Client: The target is a thioredoxin domain-containing protein from Gammaproteobacteria: MKHSISIIFLTLFLFSHSYAAFNQAPEINLPGTDGKVSLEQYKGKVIYLDFWASWCKPCKISFPWLHDIKQRYADQGFEIIAISLDNERKLADEFLAKMDVNFTVAFDESGKSASAYKLKGMPSSYLIGRDGKVYASHIGFREKDKAKLEQVIRDLLNK

The starting minibinder is: MITIKELLNEEILESLSDEEVLEALEENEEEFIKLMKKAADVNPSFKIMLQAMEQYGMGPEDFDISALKKFLKEAIKDGVVLE

Backbone model:
Amino acid sequence: MKHSISIIFLTLFLFSHSYAAFNQAPEINLPGTDGKVSLEQYKGKVIYLDFWASWCKPCKISFPWLHDIKQRYADQGFEIIAISLDNERKLADEFLAKMDVNFTVAFDESGKSASAYKLKGMPSSYLIGRDGKVYASHIGFREKDKAKLEQVIRDLLNK
Amino acid sequence: MITIKELLNEEILESLSDEEVLEALEENEEEFIKLMKKAADVNPSFKIMLQAMEQYGMGPEDFDISALKKFLKEAIKDGVVLE
């Protein structure tokens, strides 16, 4: 009597593309173009938090791209919060008057939010998930950075 | 070659094109950083721009030229000198 036991091994290759959450995003409470801006207001959205200044040339170069990605992803729960580090609101306002801005702008003349995020470069960006955690950060802005940053945005939107 | 000391003269600065100002700052980057340090000691509003140069490796070409010219004008008003 021969008992044949056929064992079917179903091998599942699980490729996990996981973005490690660092920590809860430091809260902001800043004046904005249309009233107070806080991260709590945007909970449930993927947030691109951008630190900029009117004197920063790469920051100026990034704004048309920020407009484009906001326009393309807003319907999926994507928001951009661009925090000015200009020490005078007038300087930030002059910069913004030359731009076509479709995203949220806040003003941090004191630099307290920059200190809370421990900025190490300009521009600096932080990708905040729907749960309020920081999933990625990036220093600088160059053409080669666009595709990588946009892929992270898409991944966070699809979580 | 236009020196940083010459850029700290309002009449000379006003006579220069944006390209001439940028070239002078680029050719004299070490002295420009020294100027920014002195300016930030007098006017703390320049500390973030100084940090961008010292810690982030930003050169004059990484700044909006109108911001660079405003900085130079403010440094003149503040009486900043290089020695």
């Amino acid at each position: 009597m021969k008992h044949s036991i056929s064992i079917i091994f179903l091998t599942l290759f699980l490729f996990s593309h996981s973005y490690a959450a660092f920590n809860q995003a430091p809260e902001i409470n800043l004046p904005g173009t249309d009233g107070k801006v806080s991260l709590e207001q945007y909970k449930g959205k993927v947030i691109y938090l951008d630190f900029w200044a009117s004197w920063c040339k790469p920051c100026k170069i990034s704004f048309p791209w920020l407009h484009d990605i906001k326009q393309r992803y807003a319907d999926q729960g994507f928001e951009i919060i661009a925090i000015s580090l200009d020490n005078e609101r007038k300087l930030a306002d002059e910069f913004l008057a030359k731009m076509d801005v479709n995203f949220t702008v806040a003003f941090d003349e004191s630099g307290k939010s920059a200190s809370a995020y421990k900025l190490k470069g300009m521009p600096s960006s932080y990708l905040i998930g729907r749960d309020g955690k920081v999933y990625a950060s990036h220093i600088g802005f160059r053409e080669k950075d666009k595709a990588k940053l946009e892929q992270v945005i898409r991944d966070l939107l699809n979580k | 070659m236009i020196t940083i000391k010459e850029l700290l003269n309002e009449e000379i600065l006003e006579s220069l094109s944006d390209e001439e100002v940028l070239e002078a700052l680029e050719e004299n980057e070490e002295e420009f950083i020294k100027l920014m340090k002195k300016a930030a000691d007098v006017n703390p509003s320049f500390k973030i721009m100084l940090q961008a140069m010292e810690q982030y490796g930003m050169g004059p070409e990484d700044f909006d030229i109108s911001a660079l010219k405003k900085f130079l004008k403010e440094a003149i008003k503040d009486g900043v000198v290089l020695e």

Where do they meet?

Consultant: All structures and binding effects here are computed, not measured. The binder's I48, M49, A52, F63 and A67 gather around the target's W55, while its Y56 lies against target loop residues K120, G121 and M122. The binder's 61–64 loop makes backbone hydrogen bonds to the target's W55 and K57, and binder D64 and K70 form salt bridges with target K60 and E94, respectively.

Client: The first mutant combines Y56W with E61S, where the glutamate hydrogen-bonds through its backbone to target K57. Would these substitutions strengthen the grip?

Consultant: Yes, predicted binding strengthens greatly, making this the running best. W56 keeps the tyrosine's contacts, reaches the target's L119 and hydrogen-bonds to its backbone, while S61 only grazes K57. The larger ring and its NH plausibly suit that loop, though neither substitution is isolated.

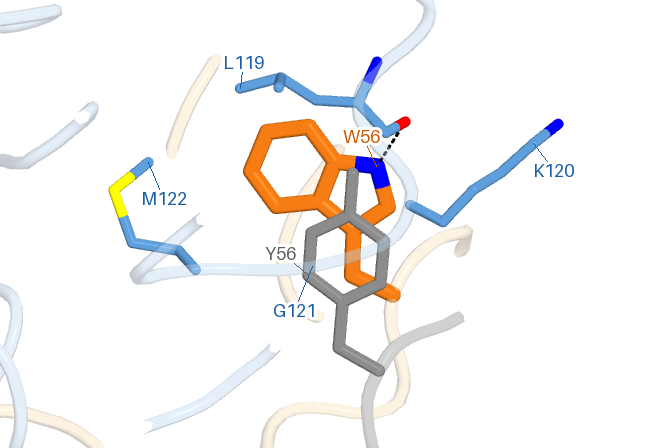
Y56W beside target L119, K120, G121 and M122, with the old side chain gray, the new one orange and target residues blue. Throughout, dashed lines are the polar contacts of just the one model drawn; only those that persist from model to model count as bonds in the text.

Client: The binder's M58 rests on target W55, and its K70 now just brushes L91 and E94. Does the M58Y, K70L mutant retain less affinity?

Consultant: Yes, it is predicted to retain less. Y58 stays on W55 and hydrogen-bonds to the target's M122 backbone, L70 skims L91, and binder S45 and I48 gain contacts with target E88 and N87, respectively. These contacts don't explain the decline.

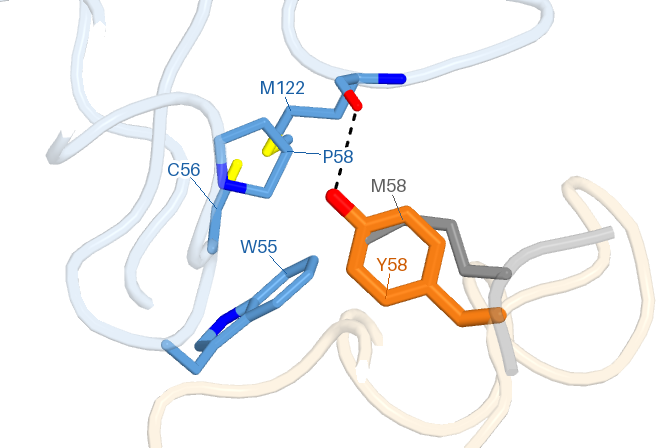
M58Y with target W55, C56, P58 and M122.

Client: The binder's F63 also leans on target W55. Does binding get worse or better with F63D?

Consultant: Far worse, by prediction, and no reliable pose emerges. Aspartate probably removes nonpolar packing and puts a charge where shedding water is costly.

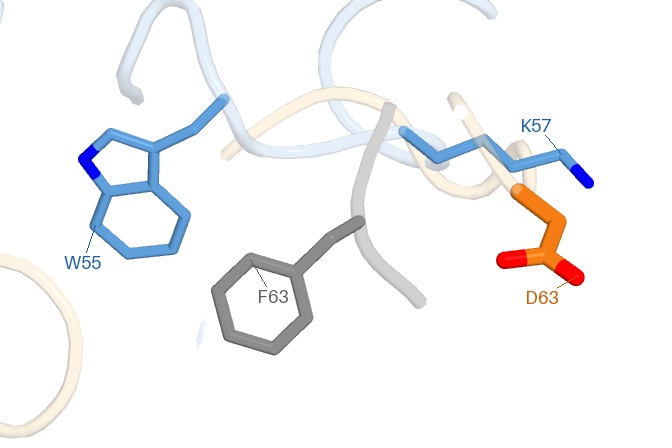
F63D overlaid on the earlier design's pose, with target W55 and K57.

Client: Might W56T with F63W bind more poorly? They replace the binder's rings on the target's L119–M122 loop and W55.

Consultant: Yes, much poorer binding is expected, with no dependable placement on the target. Threonine may be too small to cover the loop, or tryptophan too bulky at 63, but the pairing leaves that open.

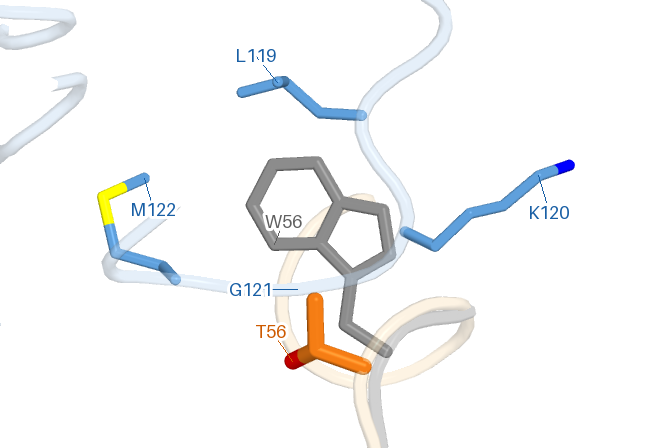
W56T overlaid on the earlier design's pose, with target L119, K120, G121 and M122.

Client: Binder A52 and M58 both touch target W55. If the binder carried A52V and M58I, would binding get stronger?

Consultant: No, predicted binding weakens sharply, and the pose is uncertain. Both new side chains branch close to the backbone, so either might crowd the space around W55.

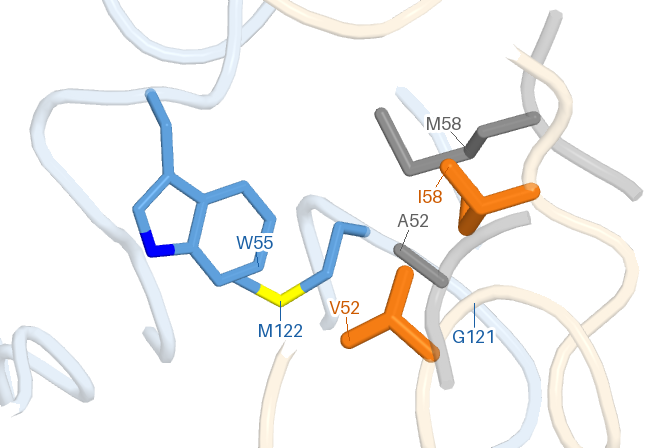
A52V and M58I with target W55, G121 and M122.

Client: Would F63I with K70G tighten the grip? F63 sits on target W55, and K70 is only lightly in touch with L91 and E94.

Consultant: No, modelled binding stays roughly where it is. I63 still meets W55, G70 has no lasting target contact, and the binder's S61 gains a backbone hydrogen bond to target K57. Position 63 seems to need nonpolar packing more than an aromatic ring. The running best is unchanged.

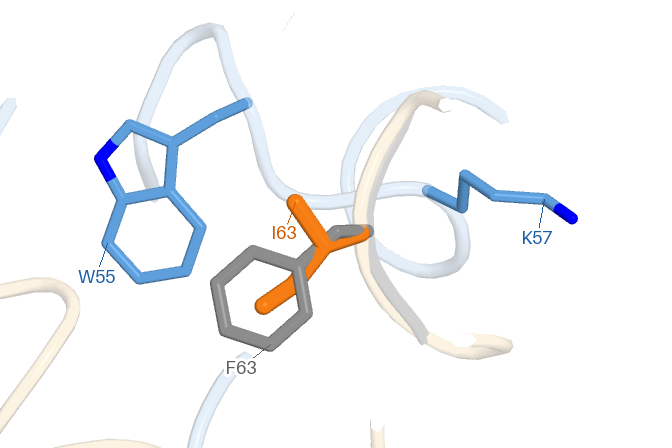
F63I with target W55 and K57.

Client: The binder's S45 has a backbone hydrogen bond with target N87. Does the S45K mutant retain less affinity?

Consultant: No, it is predicted to hold more, and becomes the running best. K45 lies along the target's E88 and forms a salt bridge with it, while binder I48 gains packing and a backbone hydrogen bond with N87. A long, positive side chain appears to suit this acidic spot.

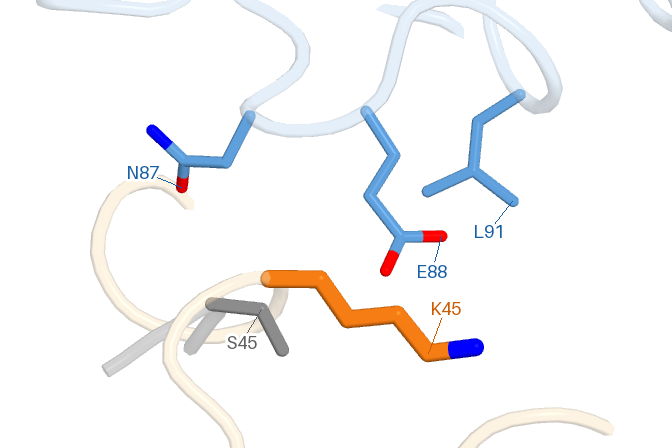
S45K with target N87, E88 and L91.

Client: Neither Q51 nor S66 of the binder touches the target consistently. Is binding worse or better with Q51I and S66D?

Consultant: Better, according to the prediction, so both carry forward. Neither new residue makes steady contact either. Binder M58 gains packing on target M122, while K45 loses its salt bridge. Any benefit is probably indirect, and the contacts don't settle its source.

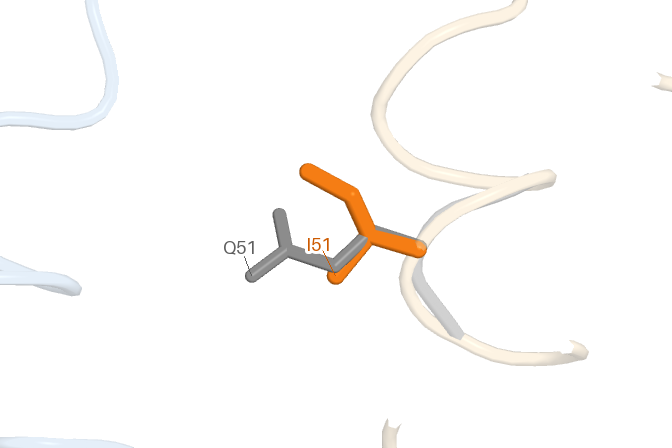
Q51I, with no target residue near enough to draw.

Client: The binder's I2 also lacks a steady contact. Might I2K be expected to bind more poorly?

Consultant: No, predicted binding is similar, and the running best stands. K2 likewise stays off the target, which probably explains the indifference.

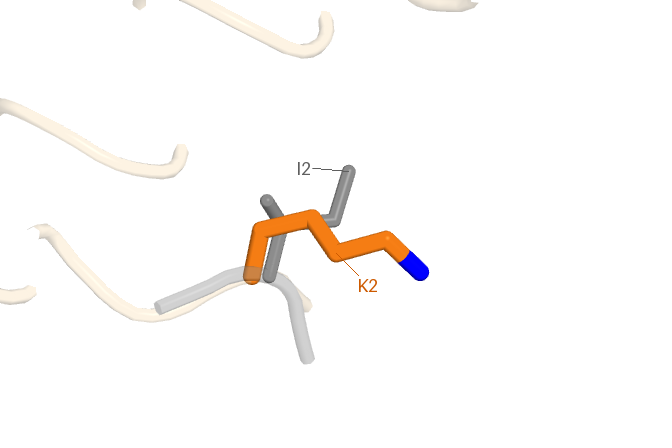
I2K, with no target residue within drawing range.

Client: Binder D64 bonds backbone to backbone with target W55 and pairs with K60, while binder K70 currently pairs with E94. With D64E and K70I, would binding get stronger?

Consultant: No, it is predicted to weaken instead. E64 keeps the backbone bond and rests against W55 and K57, but both salt bridges disappear. Binder I48 also loses N87 and M58 loses M122, although K45 touches N87 and regains its bridge to E88. Since an earlier mutant tolerates glycine at 70, I suspect the longer acid at 64, without being able to isolate it.

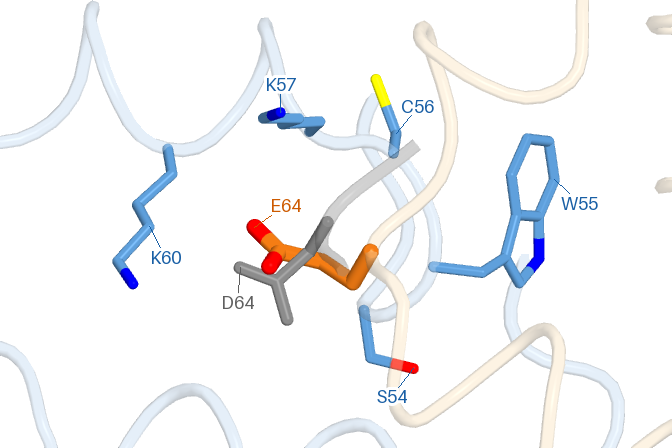
D64E with target S54, W55, C56, K57 and K60.

Client: In the running best, K45 lies against target E88. Would K45L strengthen the hold?

Consultant: No, it weakens the computed grip. L45 still touches E88, but binder I48 loses its contacts with target L85 and N87. Leucine cannot complement the acid's charge and may shift this part of the helix.

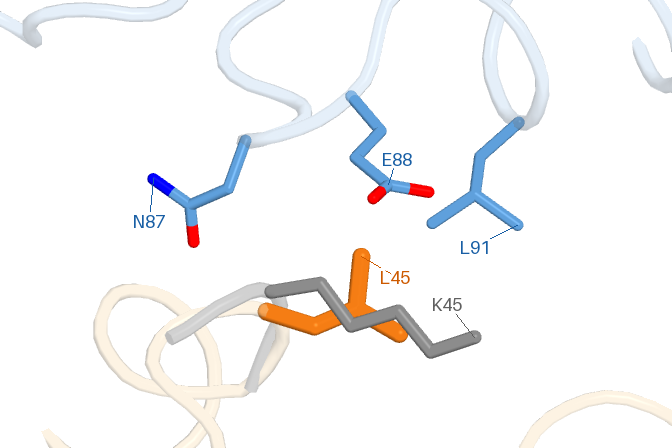
K45L with target N87, E88 and L91.

Client: The binder's W56 spans target L119 through M122 and hydrogen-bonds to the L119 backbone. Does the W56L mutant retain less affinity?

Consultant: Yes, far less in the prediction. L56 reaches L119, K120 and G121 but loses M122 and the hydrogen bond. Binder M58 picks up target C56, while I48 loses L85 and its bond to N87. Being hydrophobic is apparently not enough at 56.

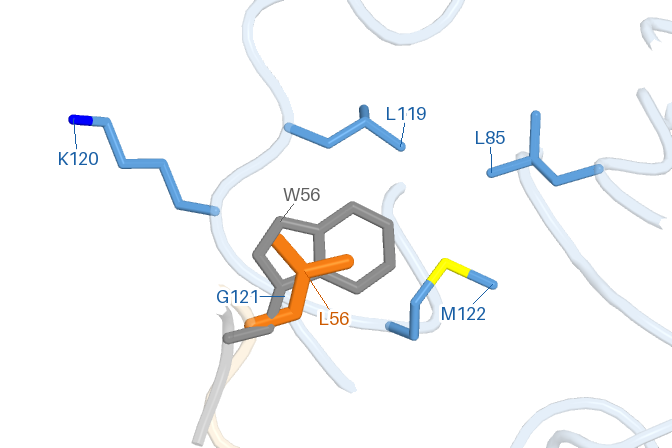
W56L with target L85, L119, K120, G121 and M122.

Client: Binder I48 touches target W55, L85 and N87, and binder D62 bonds backbone to backbone with K57. Does binding get worse or better with I48M and D62Q?

Consultant: Better, most likely, and the prediction makes this the running best. M48 keeps W55, L85 and the backbone bond to N87, though not the packing on N87. Q62 preserves the K57 bond, binder D64 settles against W55, and M58 leaves M122. Flexible methionine may fit more comfortably, but the credit could belong to either substitution.

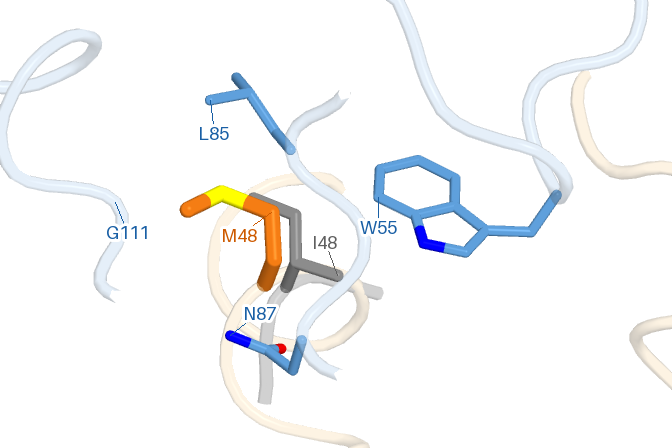
I48M with target W55, L85, N87 and G111.

Client: Might W56I bind more poorly, replacing the binder's tryptophan along the target's L119–M122 loop?

Consultant: Yes, much poorer binding is expected. I56 touches only K120 and G121 and has no hydrogen bond to L119, though binder M58 regains M122. As with leucine, the likely problem is losing the broad ring and its hydrogen-bond donor.

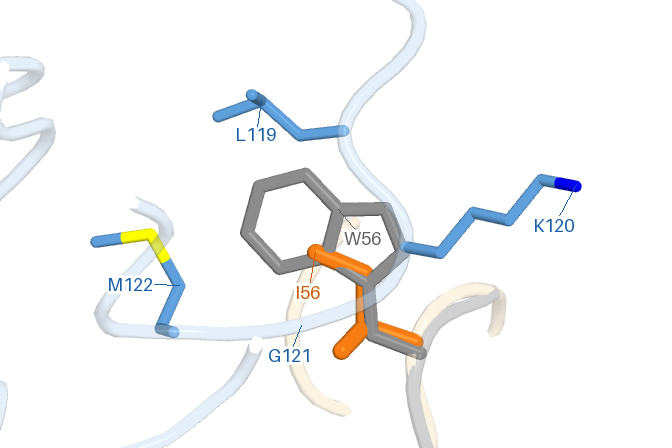
W56I with target L119, K120, G121 and M122.

Client: The binder's K47 has a backbone hydrogen bond with target N87. If the binder carried K47L, would binding get stronger?

Consultant: No, predicted binding stays about the same, so the substitution is not kept. L47 makes only glancing contact with N87, suggesting that this position contributes little.

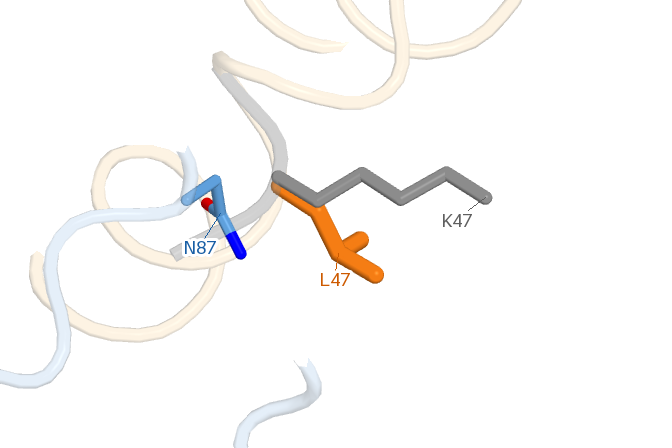
K47L with target N87.

Client: Which design is best overall?

Consultant: The one carrying S45K, I48M, Q51I, Y56W, E61S, D62Q and S66D. It is predicted to bind far better than the start, with a confidently modelled interface: MITIKELLNEEILESLSDEEVLEALEENEEEFIKLMKKAADVNPKFKMMLIAMEQWGMGPSQFDIDALKKFLKEAIKDGVVLE

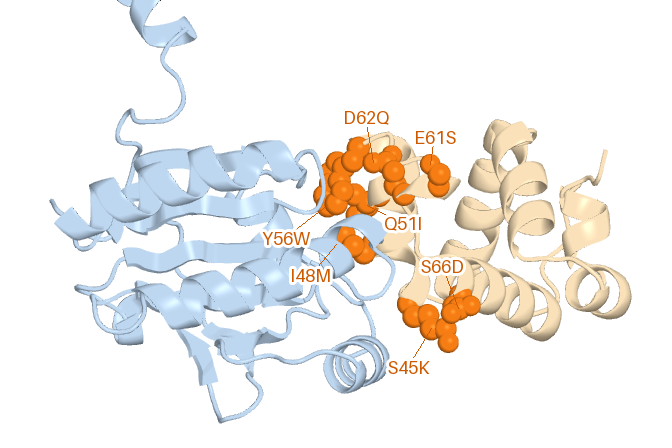
The final complex, with the target pale blue, the binder pale orange and side chains differing from the start as orange spheres.

Client: What does this target want from a binder?

Consultant: The predictions favor a nonpolar cradle for the target's W55, built from binder M48, M49, A52, M58, F63 and A67, with isoleucine apparently tolerated at 63. They favor tryptophan at binder position 56, covering target L119–M122 and hydrogen-bonding to its backbone, and lysine at 45, facing target E88. The preferred design also keeps backbone bonds from binder 62 and 64 to target K57 and W55, with D64 paired to K60. Binder positions 2, 47 and perhaps 70 look more forgiving.

They argue against smaller aliphatic residues at 56, aspartate at 63 and leucine at 45. The combinations A52V with M58I, M58Y with K70L, D64E with K70I and W56T with F63W are also disfavored, though only as pairs.